Reshaping a nanobody against ThiS

The target is ThiS, a thiamine biosynthesis protein from Leptospirillum: MDPEIHLSIPHPERTLTVVNHQTGTTLHLKPVKTVQALLRVLGLTPETVLVIQEDALLCDDDPLDPERPVEVRPVISGGSRP

The starting nanobody is: QVQLQESGGGSVQAGGSLKLSCAASGRTSGIVEMGWFRQAPGQDREFVATILINGATYYADSVKGRFTISRDNAKNTGYLQMNSLKPEDTAVYYCAADTADSDYWDDEFDYWGQGTQVTVSS

In silico complex, binder last:
Amino acid sequence: MDPEIHLSIPHPERTLTVVNHQTGTTLHLKPVKTVQALLRVLGLTPETVLVIQEDALLCDDDPLDPERPVEVRPVISGGSRP
Amino acid sequence: QVQLQESGGGSVQAGGSLKLSCAASGRTSGIVEMGWFRQAPGQDREFVATILINGATYYADSVKGRFTISRDNAKNTGYLQMNSLKPEDTAVYYCAADTADSDYWDDEFDYWGQGTQVTVSS
Repeated sequence: MDPEIHLSIPHPERTLTVVNHQTGTTLHLKPVKTVQALLRVLGLTPETVLVIQEDALLCDDDPLDPERPVEVRPVISGGSRP
Repeated sequence: QVQLQESGGGSVQAGGSLKLSCAASGRTSGIVEMGWFRQAPGQDREFVATILINGATYYADSVKGRFTISRDNAKNTGYLQMNSLKPEDTAVYYCAADTADSDYWDDEFDYWGQGTQVTVSS
């Protein structure tokens, strides 16, 4: 098997930093492609969290920048309900 | 399945410009990233530029400031505007695409065009 036959953007072996304010933790994950993929990996439902990168609120279909931290915040702390 | 077709290649003198196009067809709604790579004779294929569906762009250092990647989502077409061309830019240029069918970025683009020749004369 030649693993480089489909090469290759330079995805260096980076870790996506996820600051999860819902749990108070910082995670270092394999970079995922989209917000939807992130939430699937974290086991979170989209209705319960806000996903923020570079100070922008992201939608489920939005790609993630693999070189920048992403924040996950609970919707409750965003003020829609206690 | 996605098919990619490059166009716009050709010969140009140093200092000139070319604009490459990459038309995507098939299941294009899942494309999250389009990119351009190039391969000169006797060299490995190298990264040139990539654009994510949200518009974020990344460039190889060798082309920063001279090349601009863009895409038109309505036409499912990516573009590479190449300005201030140099003889060392001579290569076959390949369009590539990756989709959201898988969750993780890896070092692979799943879909590739057949390439278009760019030749820059001194």

The site is made mostly of target loops, around L7 to R14, K30 to T34 and P63 to R68, with Q53, E54 and a stretch of helix carrying A37, R40 and V41. At the start, the nanobody's third binding loop, CDR3, gathers around target K33, while its framework residues F37, F47 and W112 cover target L7, I9 and P10. Numbering runs sequentially along each chain, with no antibody scheme.

All structures and binding outcomes here are predictions from a computer model, not measurements. Each mutant is made from, and compared with, the template, meaning the best design so far.

Q: What does E33W, in the nanobody's CDR1, do?

A: Computed binding goes down sharply. Nanobody E33 only grazes target H11, yet with tryptophan in its place no reliable complex is predicted. So faint a contact does not explain the loss, though the large ring may be hard to fit. The starting design remains the template.

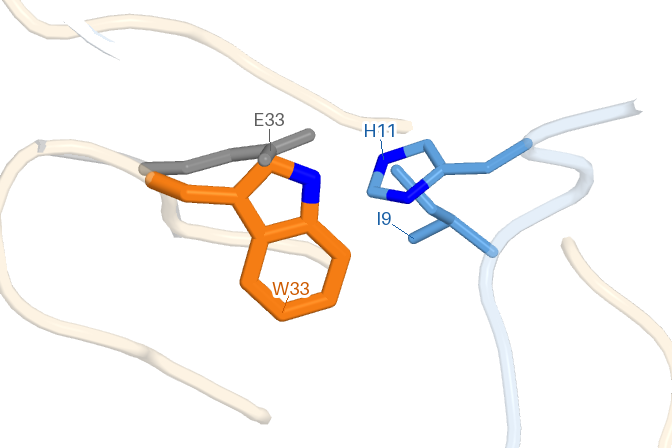
E33W is overlaid on the template's pose near target I9 and H11, with the old side chain in gray, the new one in orange and target residues in blue. Here and below, any dashes link polar atoms that lie close in one sampled model; the description keeps to bonds found in a majority of the models.

Q: How do D103G and D106N fare together in CDR3?

A: The pair is strongly disfavored by the calculation. In the template, D103 forms a salt bridge with target R40, rests against A37 and shares a backbone hydrogen bond with K33. Nanobody D106 has no lasting partner. The mutant has no dependable pose to inspect. Glycine may make the loop too flexible, but the effects of the two substitutions cannot be separated.

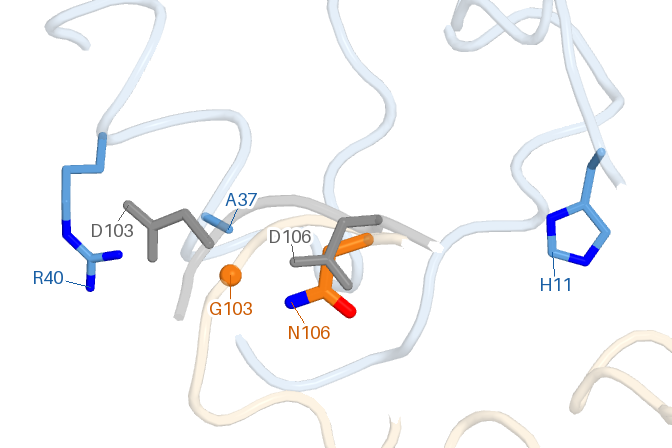
D103G and D106N are shown with target H11, A37 and R40.

Q: What about D103W on its own?

A: Computed binding again goes down a long way, and the nanobody's placement becomes uncertain. Tryptophan removes the charge that pairs with target R40 and puts a bulky, rigid ring beside the helix. Either change could matter, and the bulk might also disturb the backbone bond to target K33.

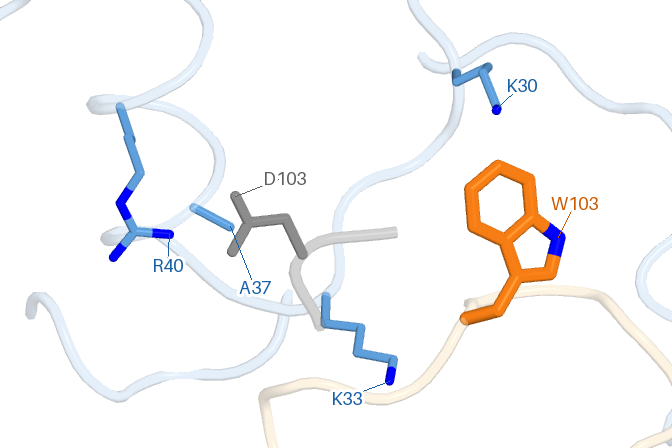
D103W is overlaid on the template's pose beside target K30, K33, A37 and R40.

Q: One residue along, what is the effect of Y104N?

A: It is heavily disfavored. The tyrosine lies against target K30, V32 and V41, where the valines and the lysine's carbon chain offer a greasy surface. Short, polar asparagine probably cannot cover that patch, although there is no trustworthy mutant complex to check.

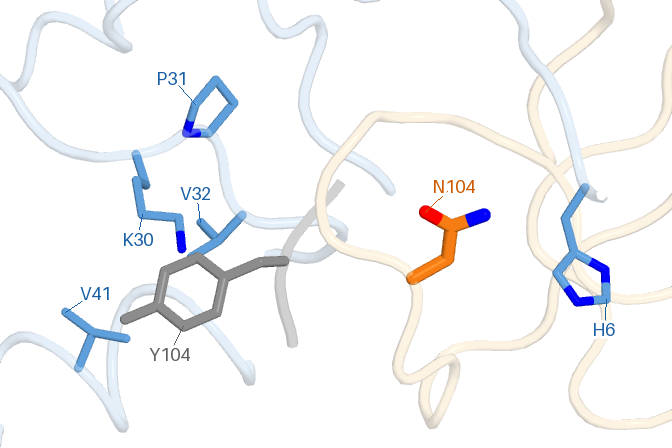
Y104N is overlaid on the template's pose among target K30, P31, V32 and V41.

Q: What happens with T99I, earlier in CDR3?

A: Computed binding goes down steeply, with no clear docking left. Nanobody T99 hydrogen-bonds to target K33 through its backbone, which isoleucine could also do, so the contact alone does not account for the result. The threonine side chain may help hold the loop in shape.

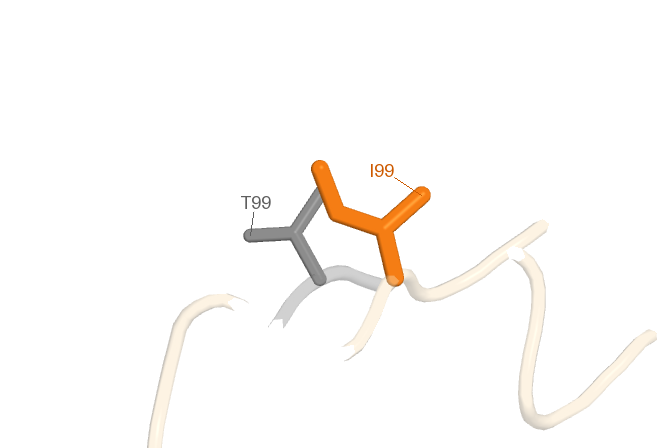
T99I is shown with no target residue close enough to draw.

Q: What comes of combining A56R in CDR2 with W105Y in CDR3?

A: Computed binding goes up, and this mutant becomes the template. Where A56 has no consistent contact, R56 reaches an acidic patch and forms salt bridges with target E54 and D65. It also lies against target R68, despite their like charges. Y105 keeps the tryptophan's backbone bond to target P31 and its packing along P31, V32 and K33. It adds contact with P66, and hydrogen-bonds to the backbone of L64 instead of V32.

The nanobody also shifts. Its E33 gains a salt bridge with target R14 and its L52 meets target D65, while its F47, Y104 and E108 let go of target I9, V41 and H6, respectively. Better charge pairing is a plausible source of the gain, but neither substitution can be credited alone.

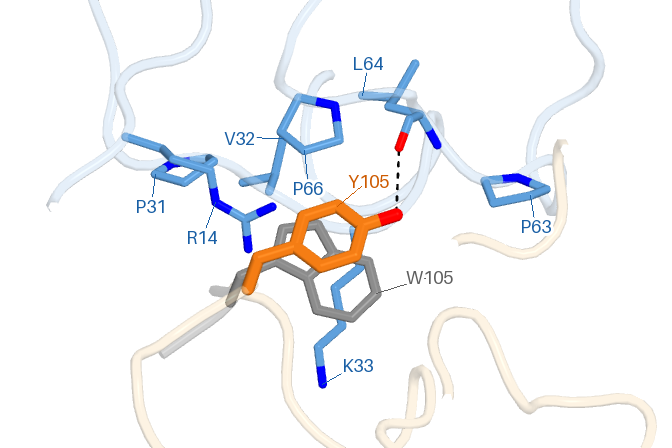
W105Y is shown with target P31, V32, K33, L64 and P66.

Q: How does this template respond to Y104Q?

A: The calculation disfavors it. Y104 now touches target K30 and V32, whereas glutamine keeps only K30. Elsewhere, the salt bridge from nanobody R56 to target E54 disappears. As with asparagine, a polar amide seems a poor stand-in for a broad ring beside a valine.

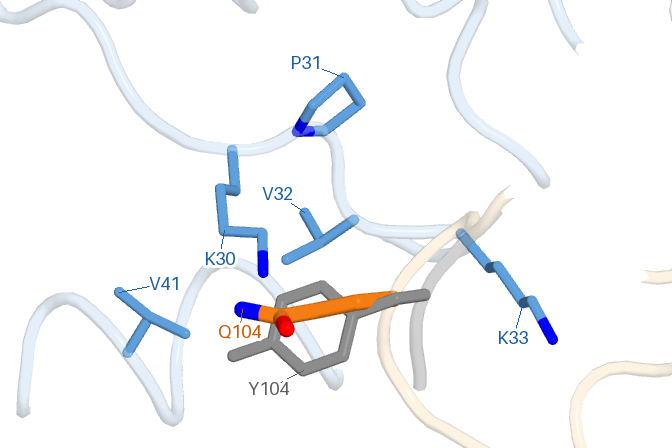
Y104Q is shown with target K30, P31, V32, K33 and V41.

Q: And if the substitution is Y105A?

A: Computed binding goes down by a wide margin, and the model cannot place the nanobody with confidence. Alanine could still make the backbone bond to target P31. However, a methyl group cannot span P31, V32, K33 and P66 or hydrogen-bond to L64, which suggests that the large side chain is an anchor.

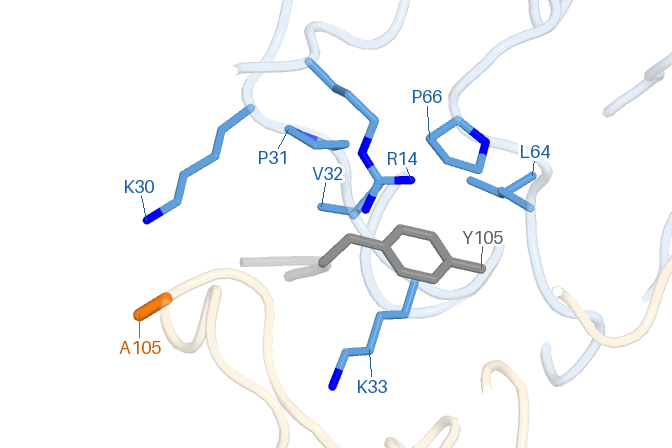
Y105A is overlaid on the template's pose among target P31, V32, K33, L64 and P66.

Q: What if Y105W restores the original tryptophan, alongside E108Y in the same loop?

A: This mutant is disfavored, so Y105 and E108 stay. W105 covers the same target residues as the tyrosine, but its hydrogen bond moves from the backbone of L64 back to V32. Y108 settles against target H6, where E108 only brushes L7.

The pose moves, bringing nanobody R45 and W112 onto target I5, and nanobody R56 trades its salt bridge with target E54 for one with E67. Nanobody E33 and L52 lose target R14 and D65, respectively. The new contacts apparently do not repay the losses, though either substitution could be responsible.

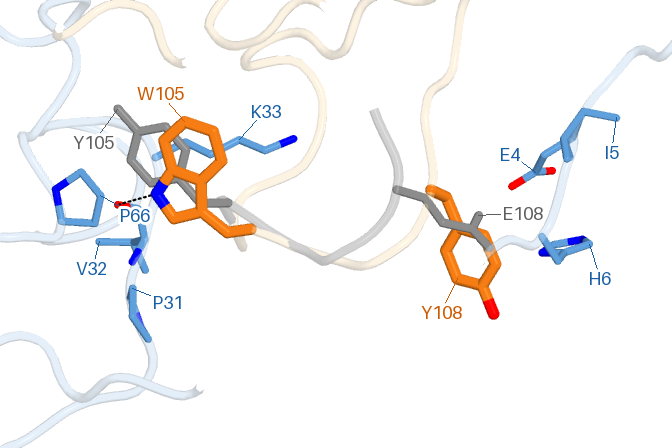
Y105W and E108Y are shown with target I5, H6, P31, V32, K33 and P66.

Q: Where does Y104H leave the design?

A: Computed binding goes far down, and no convincing complex emerges. Histidine keeps an aromatic ring, but a smaller and more polar one. Taken with asparagine and glutamine, this suggests that the patch at target K30 and V32 needs more nonpolar surface than any of them offers.

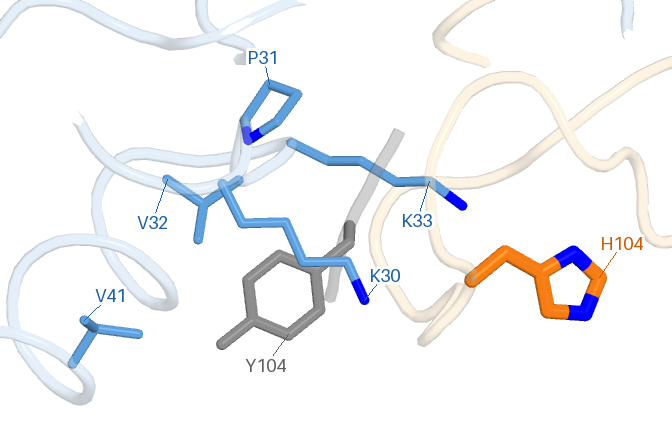
Y104H is overlaid on the template's pose near target K30, V32 and V41.

Q: What does the same exchange do in CDR2, as Y58H?

A: Here it is favored by the calculation, and H58 joins the template. The tyrosine leans on target E67, while the histidine sits against P12, in a different target loop. Aromatic rings often stack well on proline, and the smaller ring may fit this spot more easily, but the change of partner is only a thin explanation.

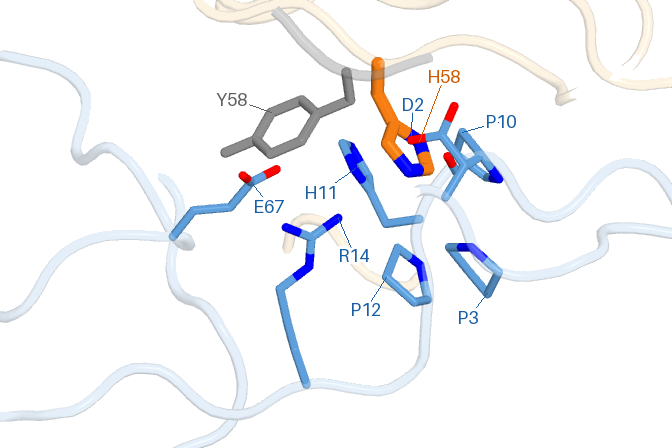
Y58H is shown with target P10, H11, P12, R14 and E67.

Q: How do S102V and Y105G behave together in CDR3?

A: They are strongly disfavored, and the predicted pose becomes unreliable. Valine has no hydroxyl to replace the serine's hydrogen bond to target K33. Glycine removes the ring that links the target's P31 to K33 stretch with L64 and P66. Given Y105A, losing the ring could be enough, so the cost of S102V itself is unknown.

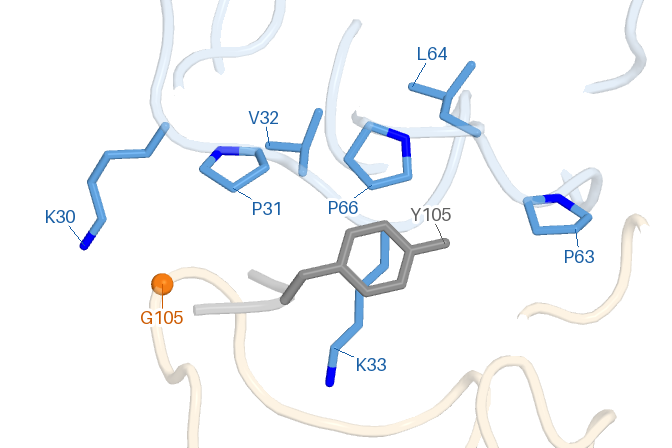
Y105G is overlaid on the template's pose among target P31, V32, K33, L64 and P66.

Q: What follows from reversing a CDR3 charge with D103R?

A: Computed binding goes down. Arginine preserves the backbone bond to target K33 and touches V32 in place of A37. The salt bridge to target R40, however, gives way to two positive charges close together, a likely source of the penalty on this template.

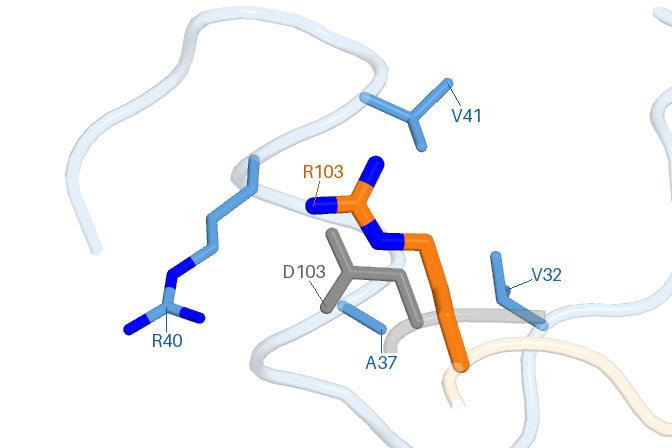
D103R is shown with target V32, A37, R40 and V41.

Q: What about N54R, in CDR2?

A: Computed binding goes up, making this the new template. N54 touches and hydrogen-bonds to target D65. The longer arginine stretches along target P63, L64 and D65 and hydrogen-bonds to Q53. The pose adjusts as well, so that nanobody F37 meets target L7, and nanobody H58 and D107 meet target H11. The gain may come from both the longer reach and this reseating.

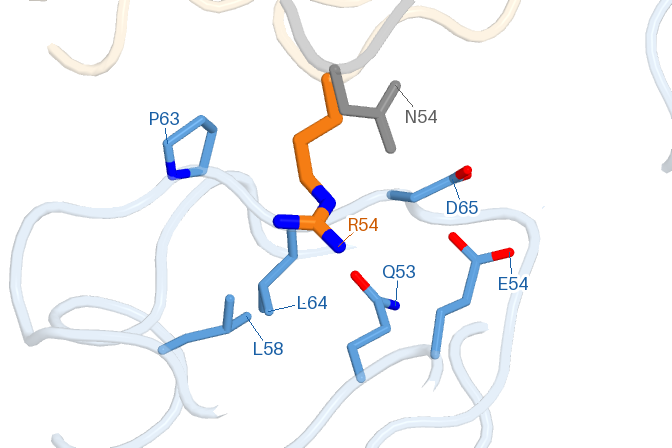
N54R is shown with target Q53, E54, P63, L64 and D65.

Q: What is the result of S29F, in CDR1?

A: Computed binding is essentially unchanged, and the template keeps S29. Neither serine nor phenylalanine makes a persistent contact with the target, so the added ring presumably has nothing to grip.

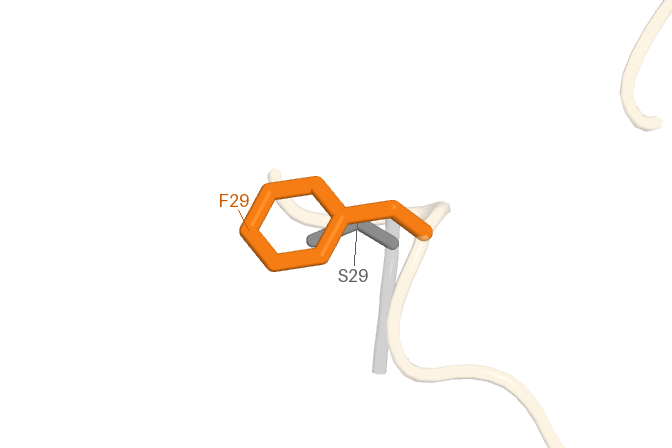
S29F is shown with no target residue near enough to draw.

Q: How does D103R fare on the template that carries R54?

A: This time computed binding holds about level, and D103 is retained. R103 again keeps the backbone bond to target K33 and sits near the like charge of R40, but it now reaches V41 as well as V32. Nanobody Y104 also picks up target P31. The extra packing may offset the lost salt bridge and A37 contact, so the cost of a substitution can depend on its template.

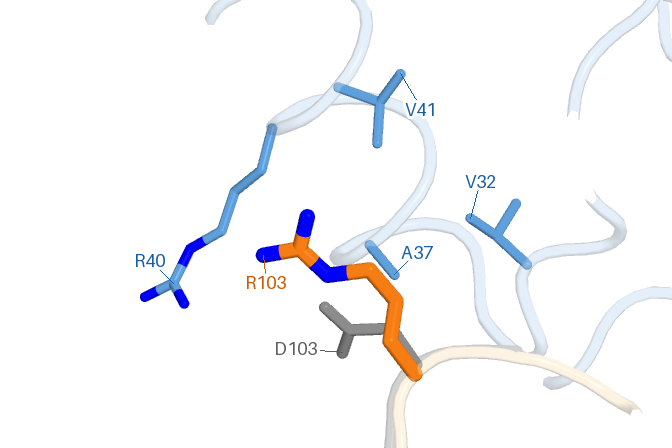
D103R is shown beside target V32, A37, R40 and V41.

Q: What happens when R54K swaps one positive side chain for another?

A: The calculation has no clear preference, so R54 stays. Lysine reproduces the hydrogen bond to target Q53 and the packing along P63, L64 and D65. Nanobody V32 loses target P63 and nanobody R56 loses its salt bridge to target E54, at little apparent cost. Either long, basic side chain seems to serve.

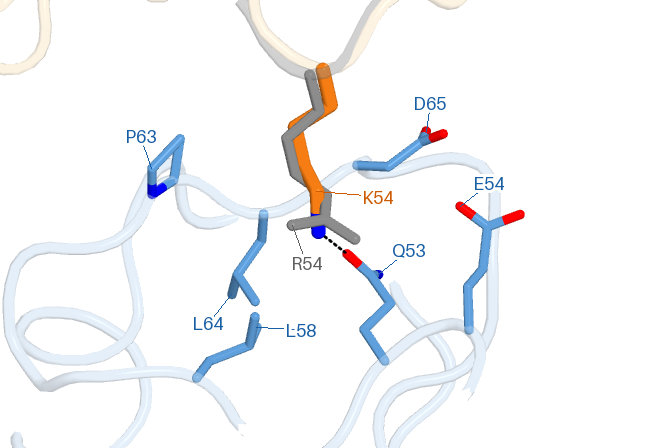
R54K is shown with target Q53, E54, P63, L64 and D65.

The best design overall carries N54R, A56R, Y58H and W105Y: QVQLQESGGGSVQAGGSLKLSCAASGRTSGIVEMGWFRQAPGQDREFVATILIRGRTHYADSVKGRFTISRDNAKNTGYLQMNSLKPEDTAVYYCAADTADSDYYDDEFDYWGQGTQVTVSS

Its computed binding is far above that of the starting nanobody, and its interface is predicted with confidence.

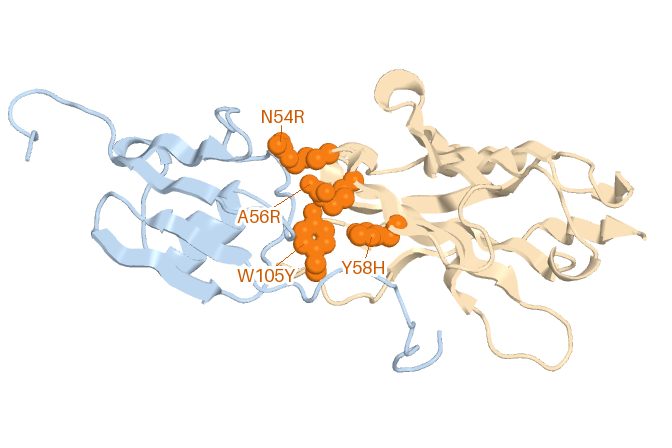
The whole final complex shows the target in pale blue and the nanobody in pale orange, with side chains that differ from the start as orange spheres.

So what does this target want from a binder? The predictions favor a CDR3 that holds target K33 through a salt bridge from D98 and hydrogen bonds from T99, S102 and D103. They favor tyrosine at nanobody 104, covering target K30 and V32, and at 105, bridging to target L64 and P66. Aspartate at 103 complements target R40, although arginine matches it on one template.

In CDR2, they favor a long, basic side chain at 54 and histidine at 58, which ends up hydrogen-bonded to target E67 and the backbone of P10. Arginine at 56, tested only together with Y105, faces the target's acidic E54, D65 and E67. Around this core, nanobody E33 and D107 pair with target R14, and framework aromatics cover target L7, I9 and P10.

The predictions argue against smaller polar residues at nanobody 104, removing the ring at 105, tryptophan at 33 or 103, and isoleucine at 99. Overall, they favor preserving the CDR3 grip around target K33 while extending long, positive CDR2 side chains toward the acidic surface around target D65.